Mutating a nanobody against a DUF4440 protein

The target is a DUF4440 domain-containing protein from Zhenhengia yiwuensis.

Target sequence: MEVEELILTLEERLLNPEVRCSKQQLEELLDGEFVEFCSSGNIYIYDKDKVIDTQINLEVHNWRILDFKIKWISKECILATYMLVKYSMETKKYSLRSSIWRKQDLKWKMIFHQGTKINE

Starting nanobody, numbered sequentially along the chain: QVQLVESGGGSVQAGGSLRLSCAASGNTDSINAMGWFRQGPGKEREGVASIELDFGITYYTDSVKGRFTISQDNAKNTIYLQMNSLKPEDTAMYFCAGRAPEFPMTMTVEDVDYWGRGTQVTVSS

Here is the predicted structure of the unmutated complex.
Amino acid sequence: MEVEELILTLEERLLNPEVRCSKQQLEELLDGEFVEFCSSGNIYIYDKDKVIDTQINLEVHNWRILDFKIKWISKECILATYMLVKYSMETKKYSLRSSIWRKQDLKWKMIFHQGTKINE
Amino acid sequence: QVQLVESGGGSVQAGGSLRLSCAASGNTDSINAMGWFRQGPGKEREGVASIELDFGITYYTDSVKGRFTISQDNAKNTIYLQMNSLKPEDTAMYFCAGRAPEFPMTMTVEDVDYWGRGTQVTVSS
């Protein structure tokens, strides 16, 4: 699997609600130094020990990644950029996304994420 | 800045039902999840239920599964907690909470960005 396809797969996993509700799966994908710049202007600092497992039943899952691209920043660091479309009934919500992935011990983990919502 | 206002608390006998509401105002497009926490006498604040606003995905603590239902209105500015089969141990101050990050989706006390003032629920034997 080429690296671009691998990183896309990892981004898609993080968008999956089952993954985002799992302490173990988040630990596999998020670096211990993970930080998110939220659209609210808040900064979220990830602490794996404070994540609580939850169980969910997901019947419908409506989003899509468009225009996915990677850029090598270094041999062990990738910038991923894409557009995310979330579908809700008769509307679409768009956002531009950037993530930084770092390779440690043969595994890619996300260290940074930011979304910029697009007004319609 | 987001403001959260709870309503619907009160007193009920065991086995009864109550419905809580929480209305969000301000920059509500900036929150990705809302939920309910509660704090009983002499206890730490604990999560009860939450809903991810874009997908409508819900979470419940084990002690309320099957009895409580969280939901949202079409405008996604108001969430509800339908509480059925209430027990005396459900007695607590119930707080609405709002959370800004997308990752992770789970909501803990330390991850909450916006709190409501709370509404009291009292369940008598």
């Amino acid at each position: 699997m080429e690296v671009e396809e691998l990183i896309l797969t990892l981004e898609e996993r993080l968008l999956n609600p089952e993954v985002r509700c799992s302490k173990q799966q988040l630990e596999e994908l998020l670096d211990g130094e993970f930080v998110e710049f939220c659209s609210s202007g808040n900064i979220y600092i990830y602490d794996k020990d404070k994540v609580i497992d939850t169980q969910i039943n997901l019947e419908v899952h409506n989003w899509r990644i468009l225009d996915f691209k990677i850029k090598w920043i270094s041999k062990e660091c990738i910038l991923a950029t894409y557009m995310l479309v979330k579908y809700s009934m008769e509307t679409k919500k768009y956002s531009l996304r950037s993530s930084i992935w770092r390779k440690q011990d043969l595994k890619w983990k996300m260290i940074f994420h930011q979304g910029t919502k697009i007004n319609e | 800045q987001v403001q959260l206002v709870e309503s619907g608390g009160g007193s009920v006998q065991a086995g009864g039902s109550l419905r809580l509401s929480c209305a969000a105002s301000g920059n509500t497009d900036s929150i990705n999840a809302m939920g309910w926490f509660r704090q009983g006498p002499g206890k730490e604040r604990e999560g009860v239920a939450s809903i991810e606003l874009d997908f409508g995905i819900t979470y419940y603590t084990d002690s309320v599964k099957g009895r409580f239902t969280i939901s949202q209105d079409n405008a996604k500015n108001t969430i509800y907690l339908q509480m059925n089969s209430l027990k005396p141990e459900d007695t607590a101050m119930y707080f609405c909470a709002g959370r800004a990050p997308e990752f992770p989706m789970t909501m803990t006390v330390e991850d909450v960005d916006y709190w409501g003032r709370g509404t009291q629920v009292t369940v008598s034997s």

All structures and binding effects here are computed, and only experiments could confirm them.

We begin with F55->Y/P104->D. The nanobody's F55, in CDR2, rests on target W63, while P104, in CDR3, sits among target L26, Y44 and V51. The variant underperforms the starting design in silico and cannot be placed reliably. A charge among those hydrophobic residues is the likelier problem, though the mutations are not separated here.

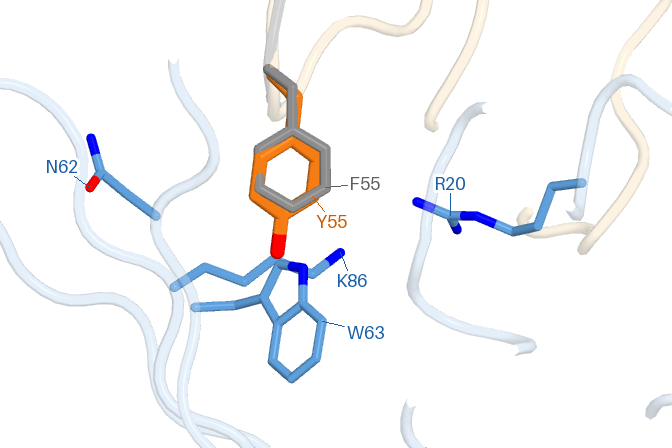
F55->Y overlaid on the starting pose near target R20, W63 and K86, with the old side chain gray, the new one orange and target residues blue. Here and below, any dashes link polar atoms that lie close in one sampled model; the discussion ignores those that don't recur across predictions.

E102->D/F103->L changes neighboring CDR3 positions. E102 forms salt bridges with target K86 and R97, F103 lies against target L14, R20, F34 and H113, and both backbones hydrogen-bond to target E36. Predicted affinity falls, and the pose becomes uncertain. The shorter acid may miss its partners, or leucine may underfill the ring's pocket.

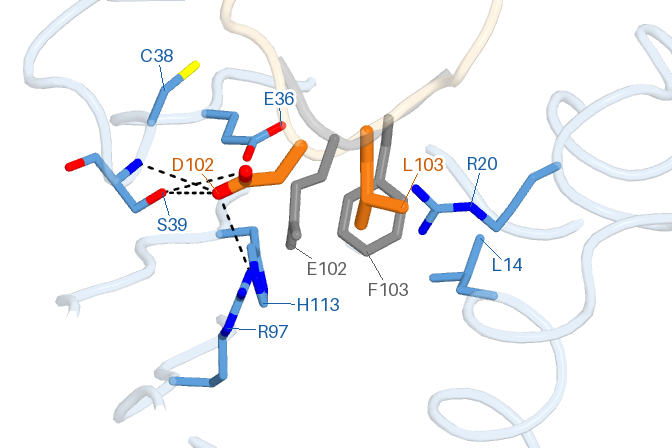
E102->D/F103->L with target L14, R20, E36, R97 and H113.

P104->G removes the proline ring that meets target L26, Y44 and V51. It ranks worse, with no dependable binding mode. Glycine offers those residues no side chain and probably loosens the loop.

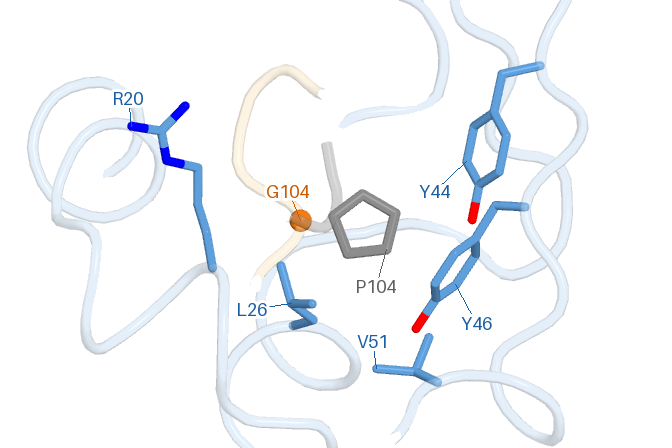
P104->G overlaid on the starting pose beside target L26, Y44 and V51.

In P101->G/F103->L, the CDR3 proline touching target C38 and Y44 changes along with the phenylalanine against L14 and F34. The pair is predicted to be deleterious, and its placement is unclear. Both variants carrying leucine at 103 have now lost ground, but glycine's flexibility could also contribute.

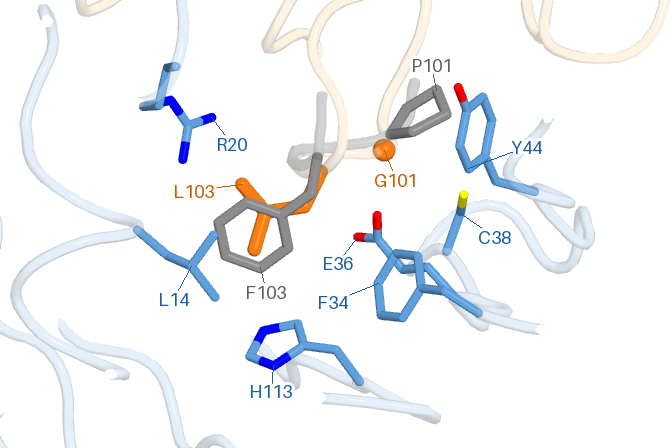
P101->G/F103->L with target L14, F34, C38, Y44 and H113.

T106->V swaps a hydroxyl for a methyl where CDR3 contacts target C21 and T54. This underperforms in silico, leaving the starting design as the baseline. No trustworthy pose emerges, and the original contacts do not explain the loss.

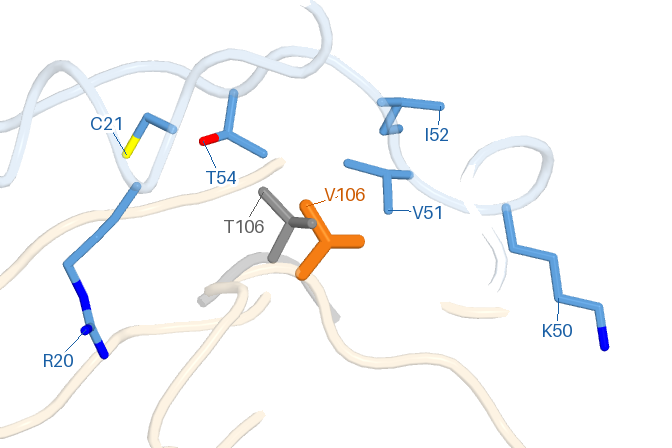
T106->V near target C21, I52 and T54.

P101->S/P104->A/M105->L replaces both CDR3 prolines, which flank target Y44, and a methionine that touches target P17, R20 and C21 and shares a backbone hydrogen bond with R20. Predicted affinity rises sharply, and this becomes the baseline. S101 hydrogen-bonds to target E36, S101 and A104 both contact Y44, and L105 lies against R20, C21 and L26. The nanobody's F103 also gains target L30 and E36. Small residues may let the loop settle better than prolines did, although no single mutation can take the credit.

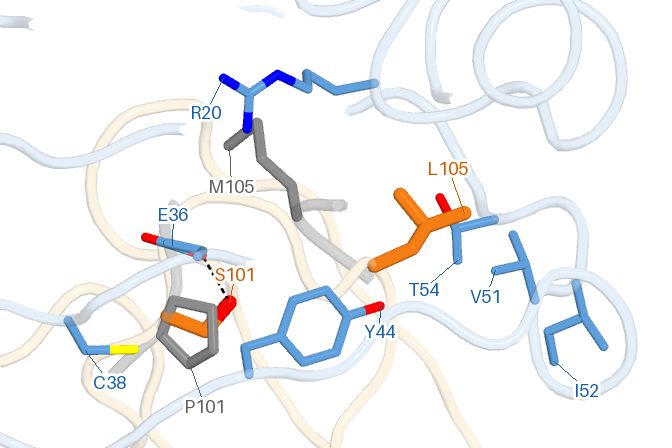
P101->S and M105->L with target R20, E36, Y44 and V51.

Next comes Y59->I/T106->L/D113->R. In the new baseline, Y59 of CDR2 and T106 both lean on target I52, and the CDR3 residue D113 hydrogen-bonds to target N42. The variant ranks far worse and has no well-defined pose. Reshaping the contacts around I52 could be responsible, as could putting a long cation in the aspartate's place.

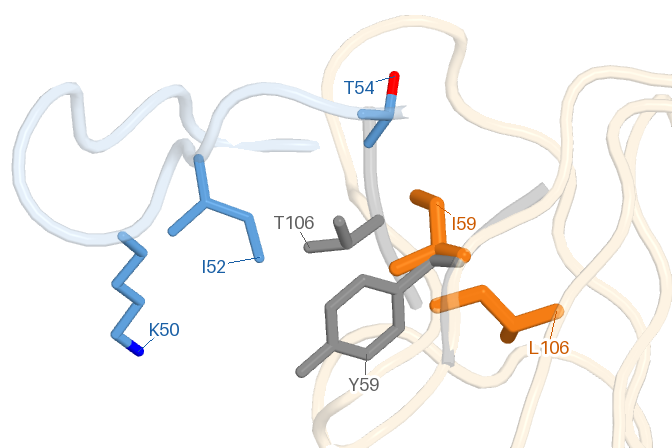
Y59->I and T106->L overlaid on the baseline pose near target K50, I52 and T54.

Y114->R alters a CDR3 tyrosine that only grazes target S40. The change is predicted to be neutral and is not kept. Arginine finds no lasting partner, so this peripheral position apparently has little to gain or lose.

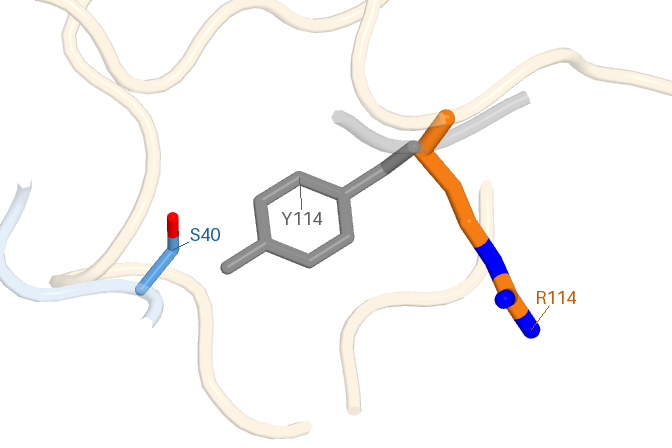
Y114->R beside target S40.

F103->V acts on a ring now surrounded by target L14, R20, L30, F34, E36, Y44, M110 and H113. Predicted affinity falls steeply, and the nanobody can no longer be positioned with confidence. This single mutation shows how much the model depends on F103. Valine is presumably too small for the pocket, which also fits the leucine variants.

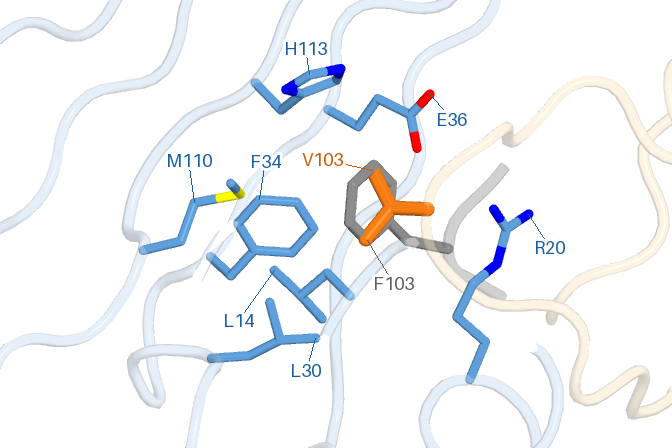
F103->V among target L14, R20, L30, F34, M110 and H113.

S101->N enlarges the serine that hydrogen-bonds to target E36 and touches Y44. It underperforms the baseline in silico. Asparagine keeps both interactions, but the nanobody's F103 loses its contacts with target R20 and Y44 and its backbone hydrogen bond to E36. The bulkier amide may nudge the loop out of place.

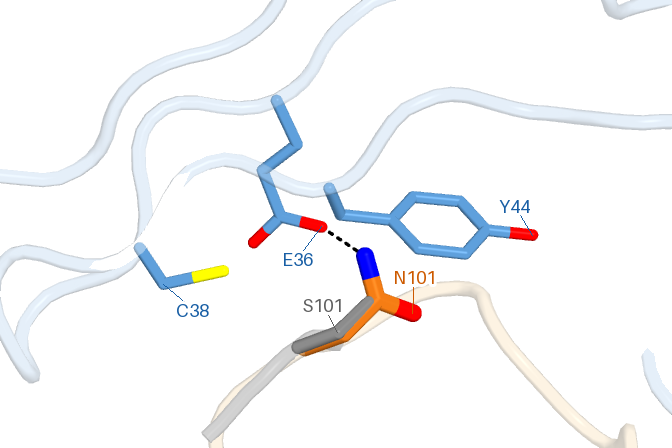
S101->N with target E36, C38 and Y44.

N32->D/S101->P/E102->R involves a CDR1 asparagine that brushes target K86, the serine bonded to target E36, and the glutamate paired with target R97, which also lies near the like charge of E36. The combination is predicted to be strongly deleterious. D32 makes no stable contact, P101 only skims the target, and R102 lies against target Y44 with the salt bridge gone. The nanobody's F103 loses target L30, E36 and Y44. Both the charge reversal and the restored proline plausibly disturb the loop.

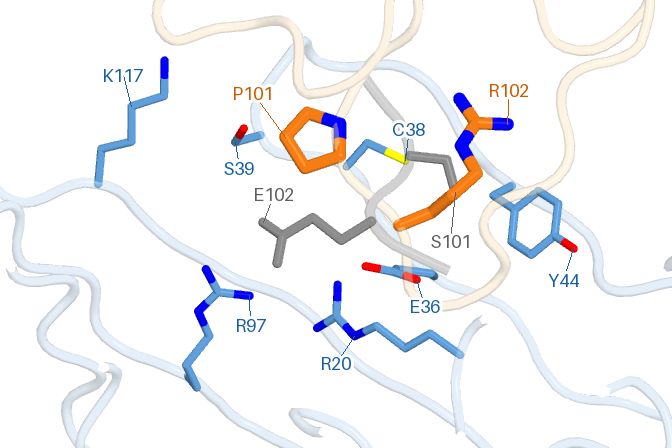
S101->P and E102->R with target R20, E36, Y44 and R97.

F55->Y/T106->V revisits earlier mutations on the current baseline, where F55 touches target L15, P17, R20, H61 and W63, and T106 touches target I52. It ranks about the same and is not carried forward. Those contacts persist, and Y55 adds a hydrogen bond to the backbone of target L15. Valine at 106 was costly in the starting design, so its effect may depend on the surrounding loop, unless the tyrosine offsets it.

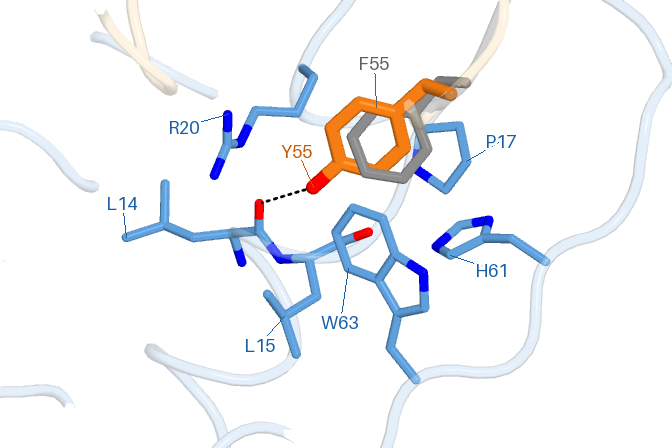
F55->Y with target L15, P17, R20, H61 and W63.

S101->A/L105->P changes the serine bonded to target E36 and the leucine against target R20, C21 and L26. Predicted affinity holds steady, so the baseline stays. A101 keeps Y44 but loses the hydrogen bond, and P105 meets L26 and V51. The nanobody's F103 loses target R20 and L30, while its E52 and E110 gain salt bridges to target R20 and K50, respectively. Gains and losses may cancel, and the serine hydroxyl seems dispensable in this setting.

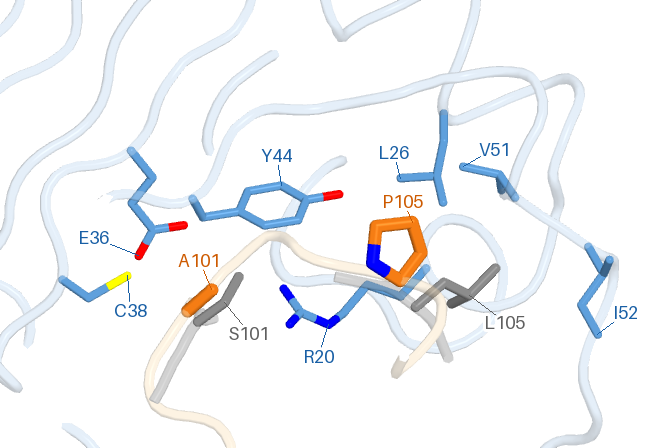
S101->A/L105->P with target R20, L26, E36, Y44 and V51.

I57->L/T58->F turns to CDR2, where I57 contacts target R20 and C21, and T58 only just reaches target T54 and Q55. The variant outperforms in silico and becomes the baseline. L57 keeps its partners and adds target I56. F58 lies along target Q55, I56 and N57, with a hydrogen bond between its backbone and that of Q55. Together they probably hold this target loop more closely.

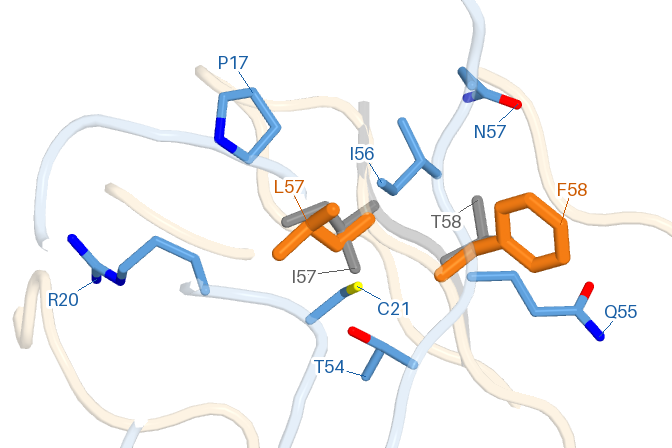
I57->L/T58->F with target R20, C21, Q55, I56 and N57.

S30->D puts a charge on the CDR1 serine touching target S40. It ranks better and is adopted as the baseline. D30 still contacts only S40. The new interactions are in CDR3, where L105 makes a backbone hydrogen bond with target I52, M107 touches I52, and T108 touches target K50. Nearby positive charge from target K117 might favor an acid, but the local contacts do not explain the gain.

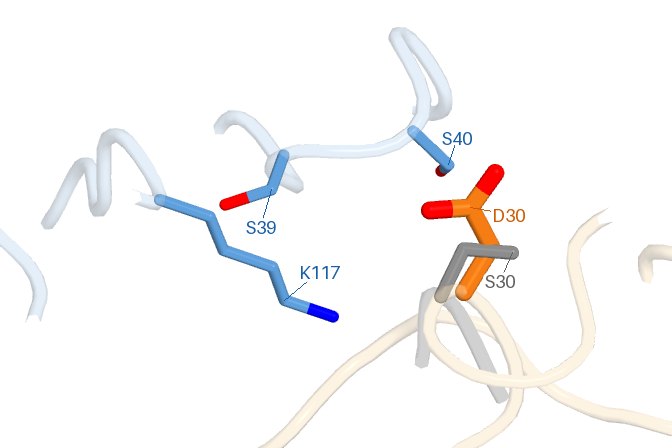
S30->D near target S39, S40 and K117.

F58->L replaces the ring beside target Q55 and N57. It is predicted to be neutral, and phenylalanine stays. L58 loses the side-chain contacts but retains the backbone hydrogen bond to Q55, suggesting that this bond matters more than aromaticity.

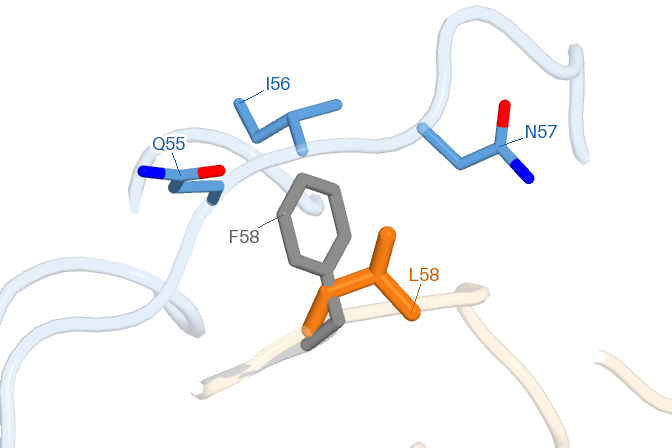
F58->L with target Q55, I56 and N57.

The best design carries S30->D/I57->L/T58->F/P101->S/P104->A/M105->L. It ranks far better than the start, with a confidently modelled interface.

Final nanobody: QVQLVESGGGSVQAGGSLRLSCAASGNTDDINAMGWFRQGPGKEREGVASIELDFGLFYYTDSVKGRFTISQDNAKNTIYLQMNSLKPEDTAMYFCAGRASEFALTMTVEDVDYWGRGTQVTVSS

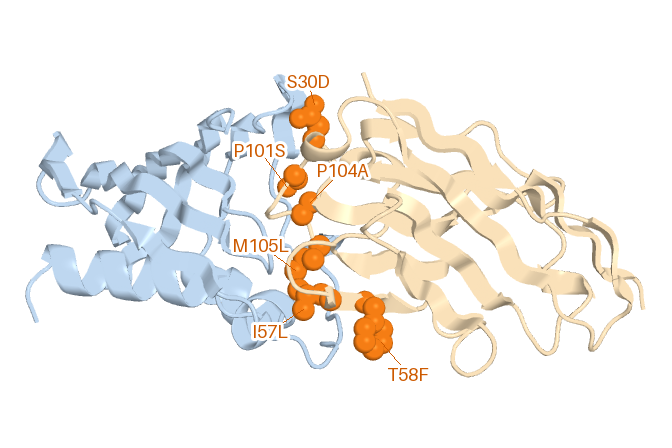
The final complex, with the target pale blue, the nanobody pale orange and the side chains that differ from the start as orange spheres.

Above all, the predictions favor a large aromatic side chain at nanobody position 103, filling the pocket lined by target L14, R20, F34, M110 and H113. Beside it they favor glutamate at 102, paired with target K86 and R97, and small residues at 101 and 104 against target Y44. Position 105 accommodates leucine or proline in the combinations tried.

In CDR2, the predictions support an aromatic at 55 against target P17 and W63, leucine at 57, and phenylalanine or leucine at 58, whose backbone pairs with target Q55. Aspartate is preferred at 30 in CDR1, for uncertain reasons.

The clearest mutations to avoid are valine at 103, asparagine at 101 and glycine at 104. Leucine at 103, aspartate at 104, aspartate or arginine at 102, and replacements for Y59 and D113 also warrant caution, although each lost ground only in combination with other mutations.